Client: The target is thioredoxin domain-containing protein 17 from lice (Phthiraptera): MVTEVHVDGYDALNELLHSLNPETKLVLYFAGQVNDKGENWCPDCQAAEPIVKEVLEECSKKNFTFIHVSVGSREEWKDPNCKFRTDERFKLTSVPTLIKFHSVERLNDIECQDKENIRMLFEDL

My starting nanobody is: EVQLVESGGGVVQPGGSLRLSCAASGSVSSKKKMAWYRQAPGKQRELVALIFGRGAASSADSVKGRFTISRVNAKDTVYLQMNSLRPEDTALYYCYMLQRRGGEASRYWGQGTLVTVSS

Backbone model:
């Protein structure tokens, strides 16, 4: 079973990561903030969301934690000092980004719109 | 059945370059990821770089900017371009493949190719 968690912003993510068992299998999905109408300011994030959701639904037999991380508003993301860009664990250059935590495996931007890429990312979990 | 054959290892001076090759043969699927791992004496095997079937690629922080994984169109061959080599890159380098066929995953390892970086 996949455990799905949503966190909003860097501090919430950092706090969650500190509370987790180091052996927990984690995938982090970084995307733009969603407004009250369900719209993401990031078009690539809007396109990737249903695709990521579909692959997650295929993973009912797998056992890992999936953390949906909102990076905040477009203005917050565009700041070169945005902590998601500067933190060595993430070093984000684009959204959406999928990271298999404690691994070098990651998918950036348009790569997150390819179901087979996402399936391969999850296969060893 | 799939076989992975590595080549391109050798002895090189610090700052030098090598290009490793891994050819997959047999019942190879298009739904695969391929990777390079390395193991230095007395150390655990570590993932160096990987590439997904549609070309998405990643590398370990320790080699980022120096090593690039790539693949040749229509061939089941991947390369590891290794630049600015350091003595700590000395290791046995293994090719790895995970592929999916008919909903089933299979995993394969090559025999390894030795890279020695010494002055």
């Amino acid at each position: 079973m996949v455990t799905e968690v949503h966190v909003d912003g860097y501090d919430a993510l950092n706090e969650l990561l500190h509370s987790l068992n180091p052996e927990t299998k984690l995938v982090l999905y970084f995307a733009g903030q969603v407004n009250d109408k369900g719209e993401n300011w990031c078009p690539d994030c809007q396109a990737a969301e249903p695709i990521v959701k579909e692959v997650l639904e295929e993973c009912s037999k797998k056992n890992f934690t999936f953390i949906h991380v909102s990076v905040g508003s477009r203005e917050e993301w565009k700041d070169p000092n945005c902590k998601f860009r500067t933190d060595e664990r993430f070093k984000l250059t684009s959204v959406p980004t999928l990271i298999k935590f404690h691994s070098v495996e990651r998918l950036n931007d348009i790569e997150c719109q390819d179901k087979e890429n996402i399936r391969m990312l999850f296969e060893d979990l | 059945e799939v076989q992975l054959v590595e080549s391109g290892g050798g002895v090189v001076q610090p700052g030098g370059s090598l290009r490793l090759s891994c050819a997959a043969s047999g019942s190879v699927s298009s739904k695969k990821k391929m990777a390079w791992y390395r193991q230095a004496p007395g150390k655990q095997r570590e993932l160096v770089a990987l590439i997904f079937g549609r070309g998405a690629a990643s590398s370990a922080d320790s080699v980022k900017g120096r090593f690039t994984i790539s693949r040749v169109n229509a061939k089941d061959t991947v390369y590891l371009q290794m630049n600015s080599l350091r003595p700590e890159d000395t290791a046995l380098y293994y090719c790895y493949m995970l592929q999916r066929r008919g909903g089933e995953a299979s995993r394969y390892w090559g025999q390894g190719t030795l890279v020695t970086v010494s002055s």

Where does it sit?

Consultant: On target strand, loop and helix residues between Lys100 and Asp124. Hydrophobic Leu107, Met120 and Leu121 lie among acidic Glu105, Glu111, Asp114, Glu116, Glu123 and Asp124. All three binder CDRs make contact, and numbering is sequential along each chain. Every structure and effect here comes from computational prediction rather than measurement.

Client: What does F52Y do in CDR2?

Consultant: It is predicted to bind better and becomes the parent, the design that substitutions build on. Phe52 lies against target Leu107, Asn117, Met120 and Leu121. Tyrosine keeps all but Leu121 and hydrogen-bonds to target Glu105, so its hydroxyl probably adds a polar anchor to an already useful ring.

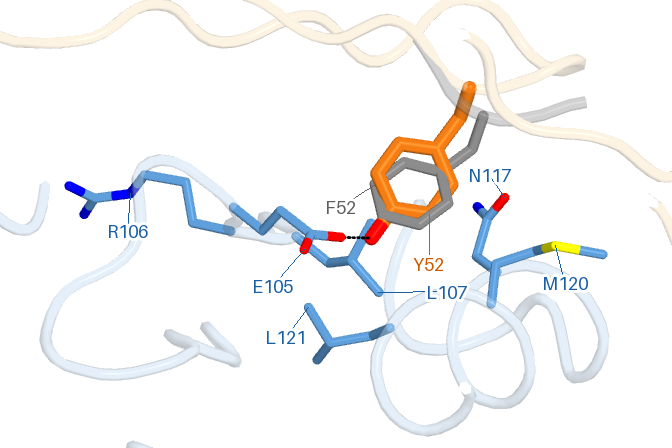
F52Y, with the old side chain gray, the new one orange and target residues blue, including Glu105, Leu107 and Met120. Here and below, any dashes link polar atoms that lie close in one sampled model; the description keeps to bonds found in a majority of the models.

Client: And R54H, in the same loop?

Consultant: Predicted affinity is lower, so the parent stays. Arg54 forms a salt bridge with target Asp114, whereas histidine touches target Glu111 and hydrogen-bonds to Asn117. A shorter, mostly neutral side chain apparently cannot make up for the charge pair.

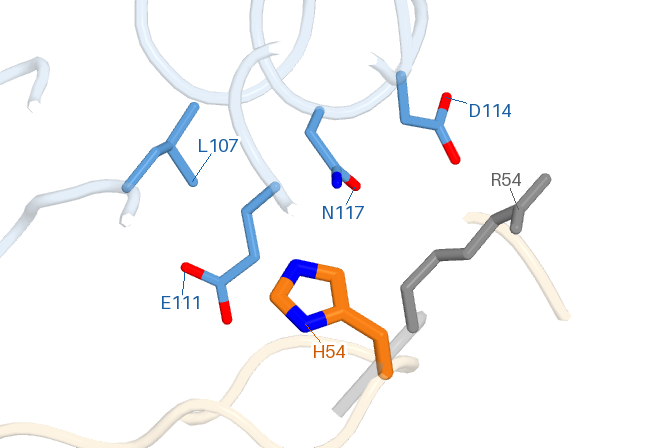
R54H beside target Glu111, Asp114 and Asn117.

Client: What about Q99F in CDR3?

Consultant: That design is a poorer predicted binder. Either side chain only grazes target Met120. Binder Lys33 loses its packing there, but the contacts offer no clear explanation.

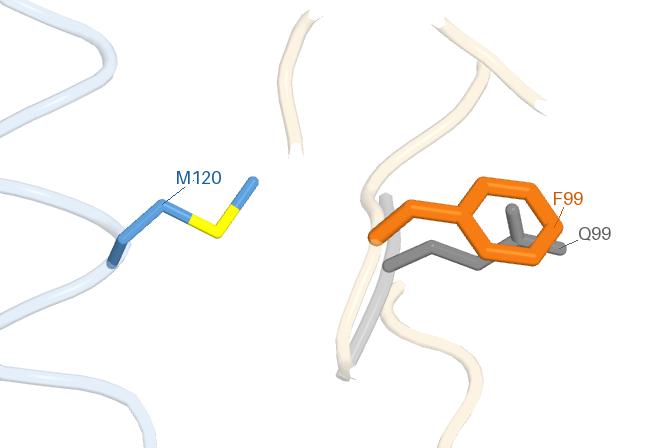
Q99F with target Met120.

Client: How does S58N in CDR2 fare?

Consultant: It is predicted to bind far better and is carried forward with F52Y. Serine touches target Val104 and hydrogen-bonds to its backbone; asparagine rests against both Val104 and Arg106. Elsewhere, binder Lys33 gains a hydrogen bond to the target's Glu123 backbone, and binder Tyr52 and Arg54 add packing, although CDR3 loses some contact with Glu123. The gain may reflect the whole interface settling differently.

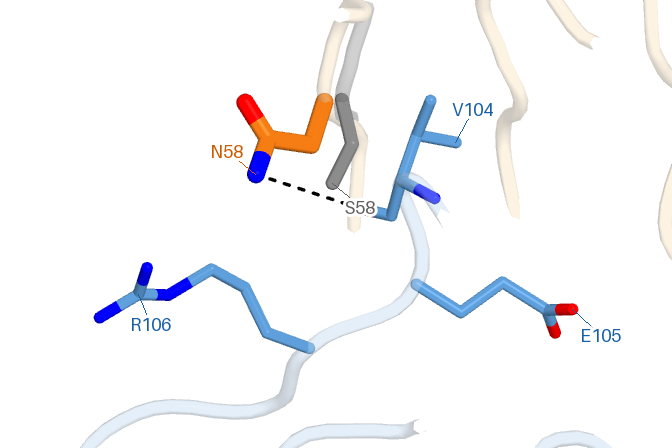
S58N alongside target Val104, Glu105 and Arg106.

Client: What happens with G53R, also in CDR2?

Consultant: Predicted affinity drops. Glycine has no stable target contact, while arginine forms a salt bridge with target Asp114 and touches Glu116. However, binder Arg54 stops packing against Asp114. The neighboring arginines may compete, or the loop may need glycine's flexibility.

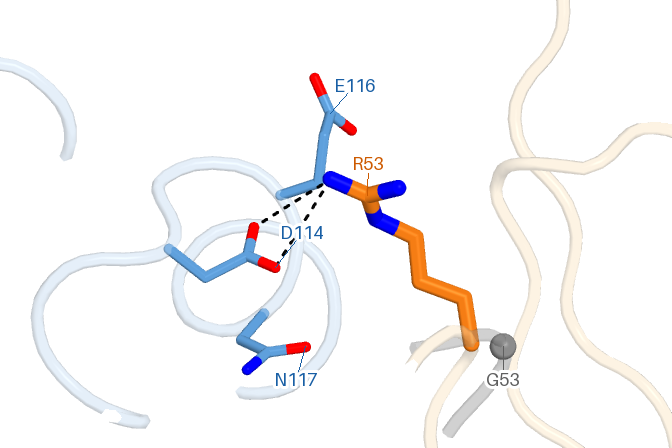
G53R near target Asp114, Glu116 and Asn117.

Client: And K33R in CDR1?

Consultant: It is a far poorer predicted binder. Like lysine, arginine forms salt bridges with target Glu105 and Asp124 and bonds to the Met120 backbone. It loses the packing against Met120 and the bond to the Glu123 backbone, and binder Tyr52 loses its hydrogen bond to target Glu105. The charge is unchanged, so the broader guanidinium group probably fits badly.

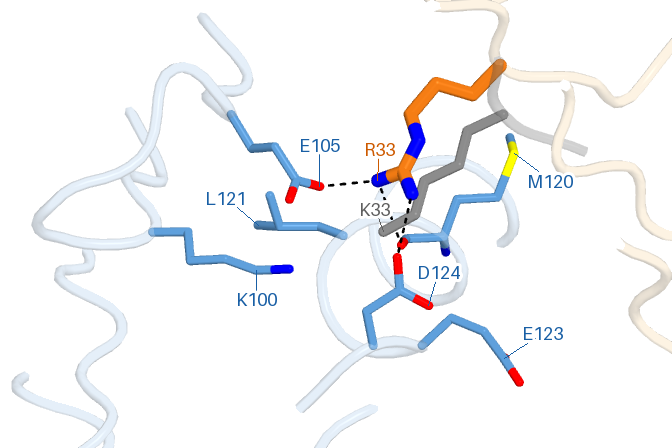
K33R among target Glu105, Met120, Glu123 and Asp124.

Client: What does K31N do in that loop?

Consultant: The design is predicted to bind worse. Lys31 lies against target Glu116, and asparagine keeps that contact while adding a hydrogen bond. Losing a positive charge near an acidic surface may cost more than the bond returns.

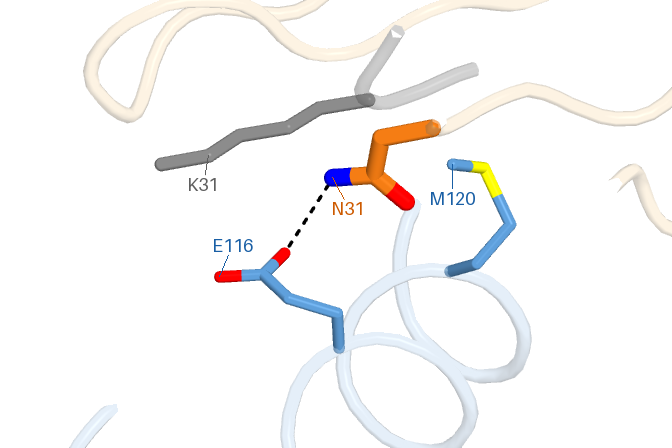
K31N with target Glu116 and Met120.

Client: How about R54Y in CDR2?

Consultant: Predicted affinity is much lower. Tyrosine keeps arginine's contact with target Asn117 and reaches Glu111, but gives up the Asp114 salt bridge. Histidine loses it too, which suggests that this position needs a long, positive side chain.

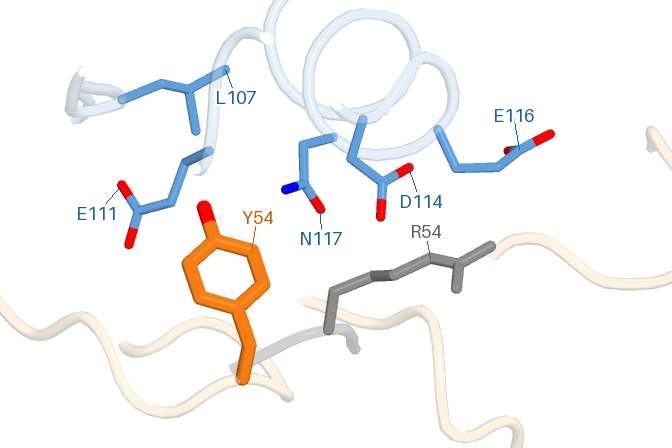
R54Y beside target Glu111, Asp114 and Asn117.

Client: And Y52V?

Consultant: It is predicted to bind far worse. In the parent, Tyr52 contacts target Glu105, Leu107, Asn117, Met120 and Leu121, hydrogen-bonding to Glu105 and the Leu121 backbone. Valine merely brushes Asn117, and binder Arg54 loses its salt bridge. Though hydrophobic, valine seems too short to fill the space.

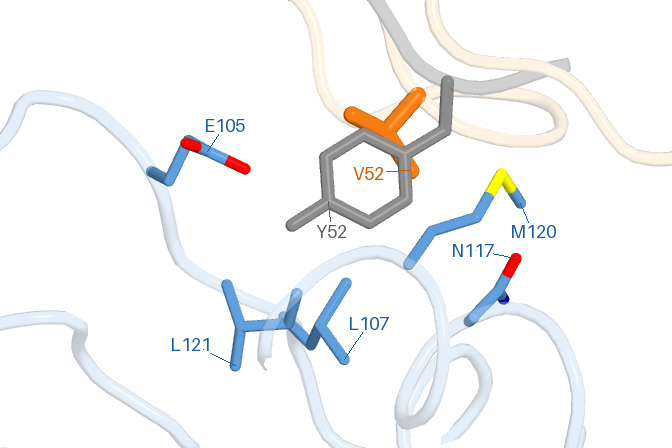
Y52V with target Glu105, Leu107, Asn117 and Met120.

Client: What comes of K31Y in CDR1?

Consultant: A much poorer predicted binder. Tyrosine lies against target Glu116 as lysine does, while binder Lys33 loses its bond to the target's Glu123 backbone and binder Arg54 leaves target Asn117. Lost charge could account for both substitutions here, but the contacts don't explain why tyrosine costs so much more.

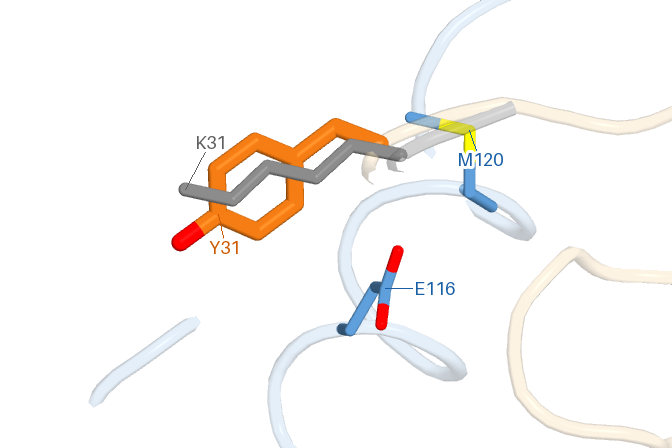
K31Y near target Glu116 and Met120.

Client: What about N58R in CDR2?

Consultant: Predicted affinity falls sharply. Arginine stays against target Arg106, bonds to its backbone and gains a salt bridge with Glu111, but leaves Val104. Meanwhile, binder Lys33 loses its hold on target Met120 and the Glu123 backbone. The new charge pair seems to come at the expense of fit elsewhere.

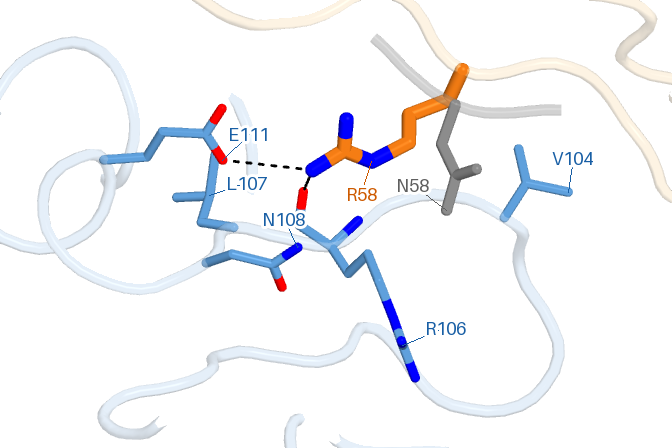
N58R alongside target Val104, Arg106 and Glu111.

Client: And Y52G?

Consultant: This design is predicted to bind much worse. With no side chain, position 52 keeps none of tyrosine's packing or hydrogen bonds, and binder Tyr96 loses its bond to target Asp124. As with valine, the hydrophobic patch is probably left poorly covered.

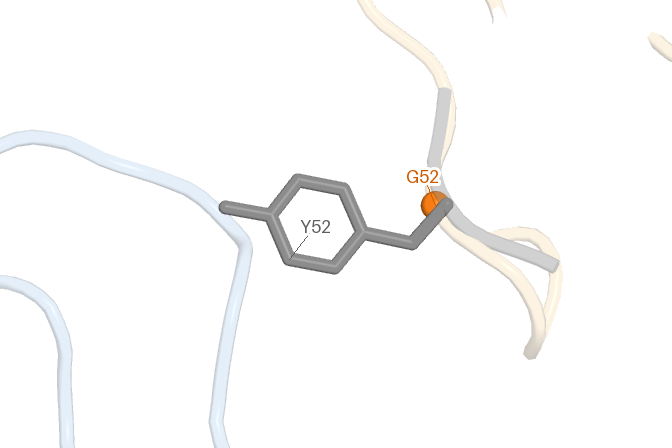
Y52G, with the old binder laid onto the new pose.

Client: How does N58E compare with the parent?

Consultant: It is a far poorer predicted binder. Glutamate only skims target Val104 and Arg106, where asparagine sits closely, and binder Lys33 again loses contacts. The acidic surface may repel it, but since arginine also fares badly, a compact, neutral side chain seems the likelier requirement.

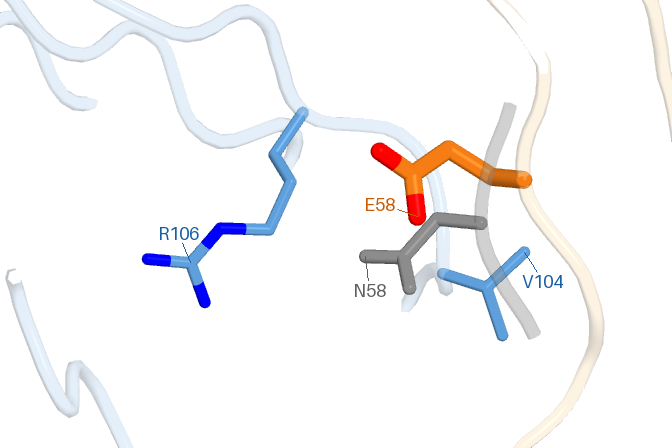
N58E with target Val104 and Arg106.

Client: What does A56V do in CDR2?

Consultant: Predicted affinity is higher, and this design becomes the parent. Alanine touches target Glu111; valine keeps that and reaches target Leu107. Its extra methyl groups plausibly extend the hydrophobic packing, outweighing the packing that binder Tyr52 loses with target Leu121.

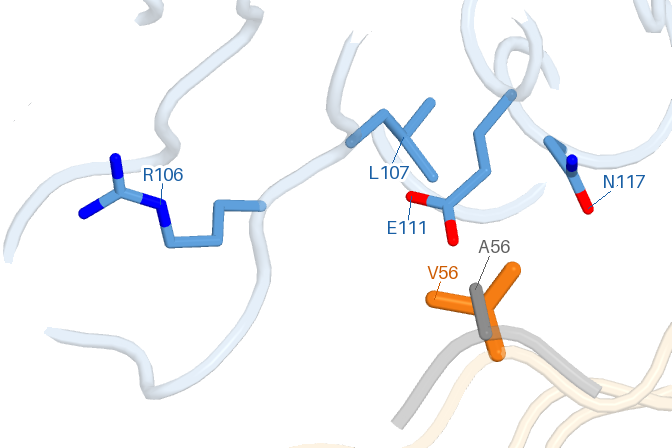
A56V beside target Leu107 and Glu111.

Client: And Y52W?

Consultant: It is predicted to bind far worse. Tryptophan covers the same target residues and packs against Leu121, but lacks tyrosine's hydrogen bonds to target Glu105 and the Leu121 backbone. Binder Lys33, Tyr96 and Leu98 also lose contacts. Taken with phenylalanine, valine and glycine, this suggests that both ring size and the hydroxyl matter.

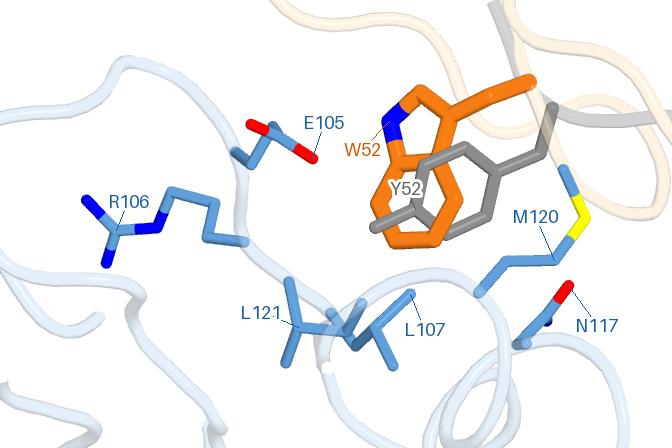
Y52W among target Glu105, Leu107, Met120 and Leu121.

Client: What about A105S in CDR3?

Consultant: Predicted affinity is essentially unchanged, so the parent keeps alanine. Ala105 hardly reaches target Glu123, whereas serine hydrogen-bonds to it, and binder Arg100 stops packing against target Arg119. The new bond may be worth little more than the bonds to water it replaces.

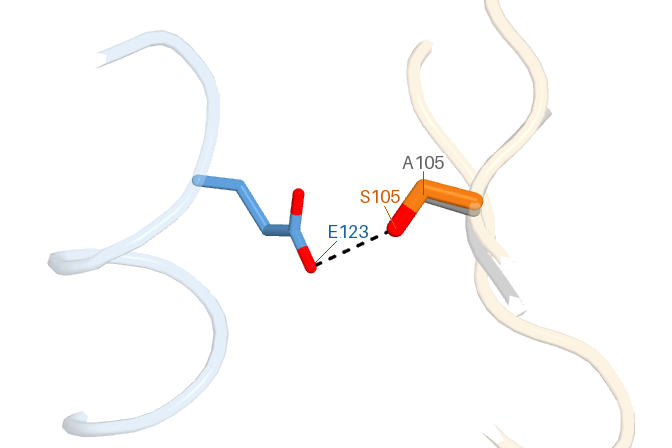
A105S with target Glu123.

Client: Which design comes out best overall?

Consultant: The one carrying F52Y, A56V and S58N, all in CDR2. It is predicted to bind far better than the starting nanobody, and its interface is modelled with confidence. Its sequence is: EVQLVESGGGVVQPGGSLRLSCAASGSVSSKKKMAWYRQAPGKQRELVALIYGRGVANSADSVKGRFTISRVNAKDTVYLQMNSLRPEDTALYYCYMLQRRGGEASRYWGQGTLVTVSS

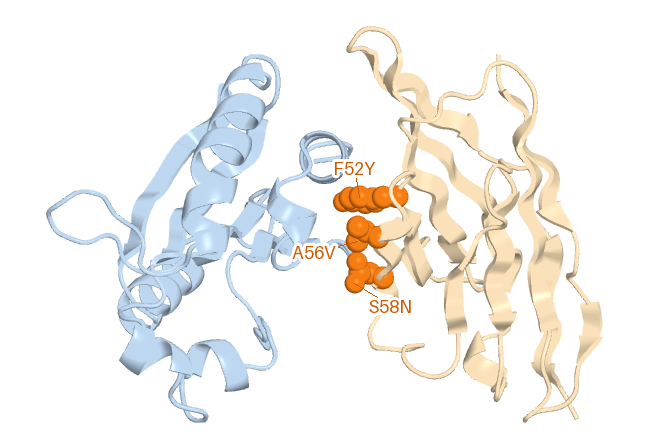
The whole final complex, with the target pale blue, the binder pale orange and side chains that differ from the start as orange spheres.

Client: So what does this target want from a binder?

Consultant: The predictions favor a closely fitted CDR2 with positive charges around it. That means tyrosine at 52, covering target Leu107 and Met120 while bonding to Glu105; a small hydrophobe such as valine at 56, against target Leu107; and a compact, neutral asparagine at 58, beside target Val104 and Arg106.

For charge, they favor lysine specifically at 33, pairing with target Glu105 and Asp124, arginine at 54 for target Asp114, and lysine at 31 near target Glu116. Binder Tyr96, Leu98, Arg100 and Arg107 cover the target's Met120, Glu123 and Asp124, although no substitution tests them.

They disfavor shrinking or enlarging the ring at 52, charging 58, removing the positive charge at 31 or 54, and placing arginine at 53 or phenylalanine at 99. An added salt bridge or hydrogen bond does not by itself raise predicted affinity, especially when existing contacts loosen as it forms.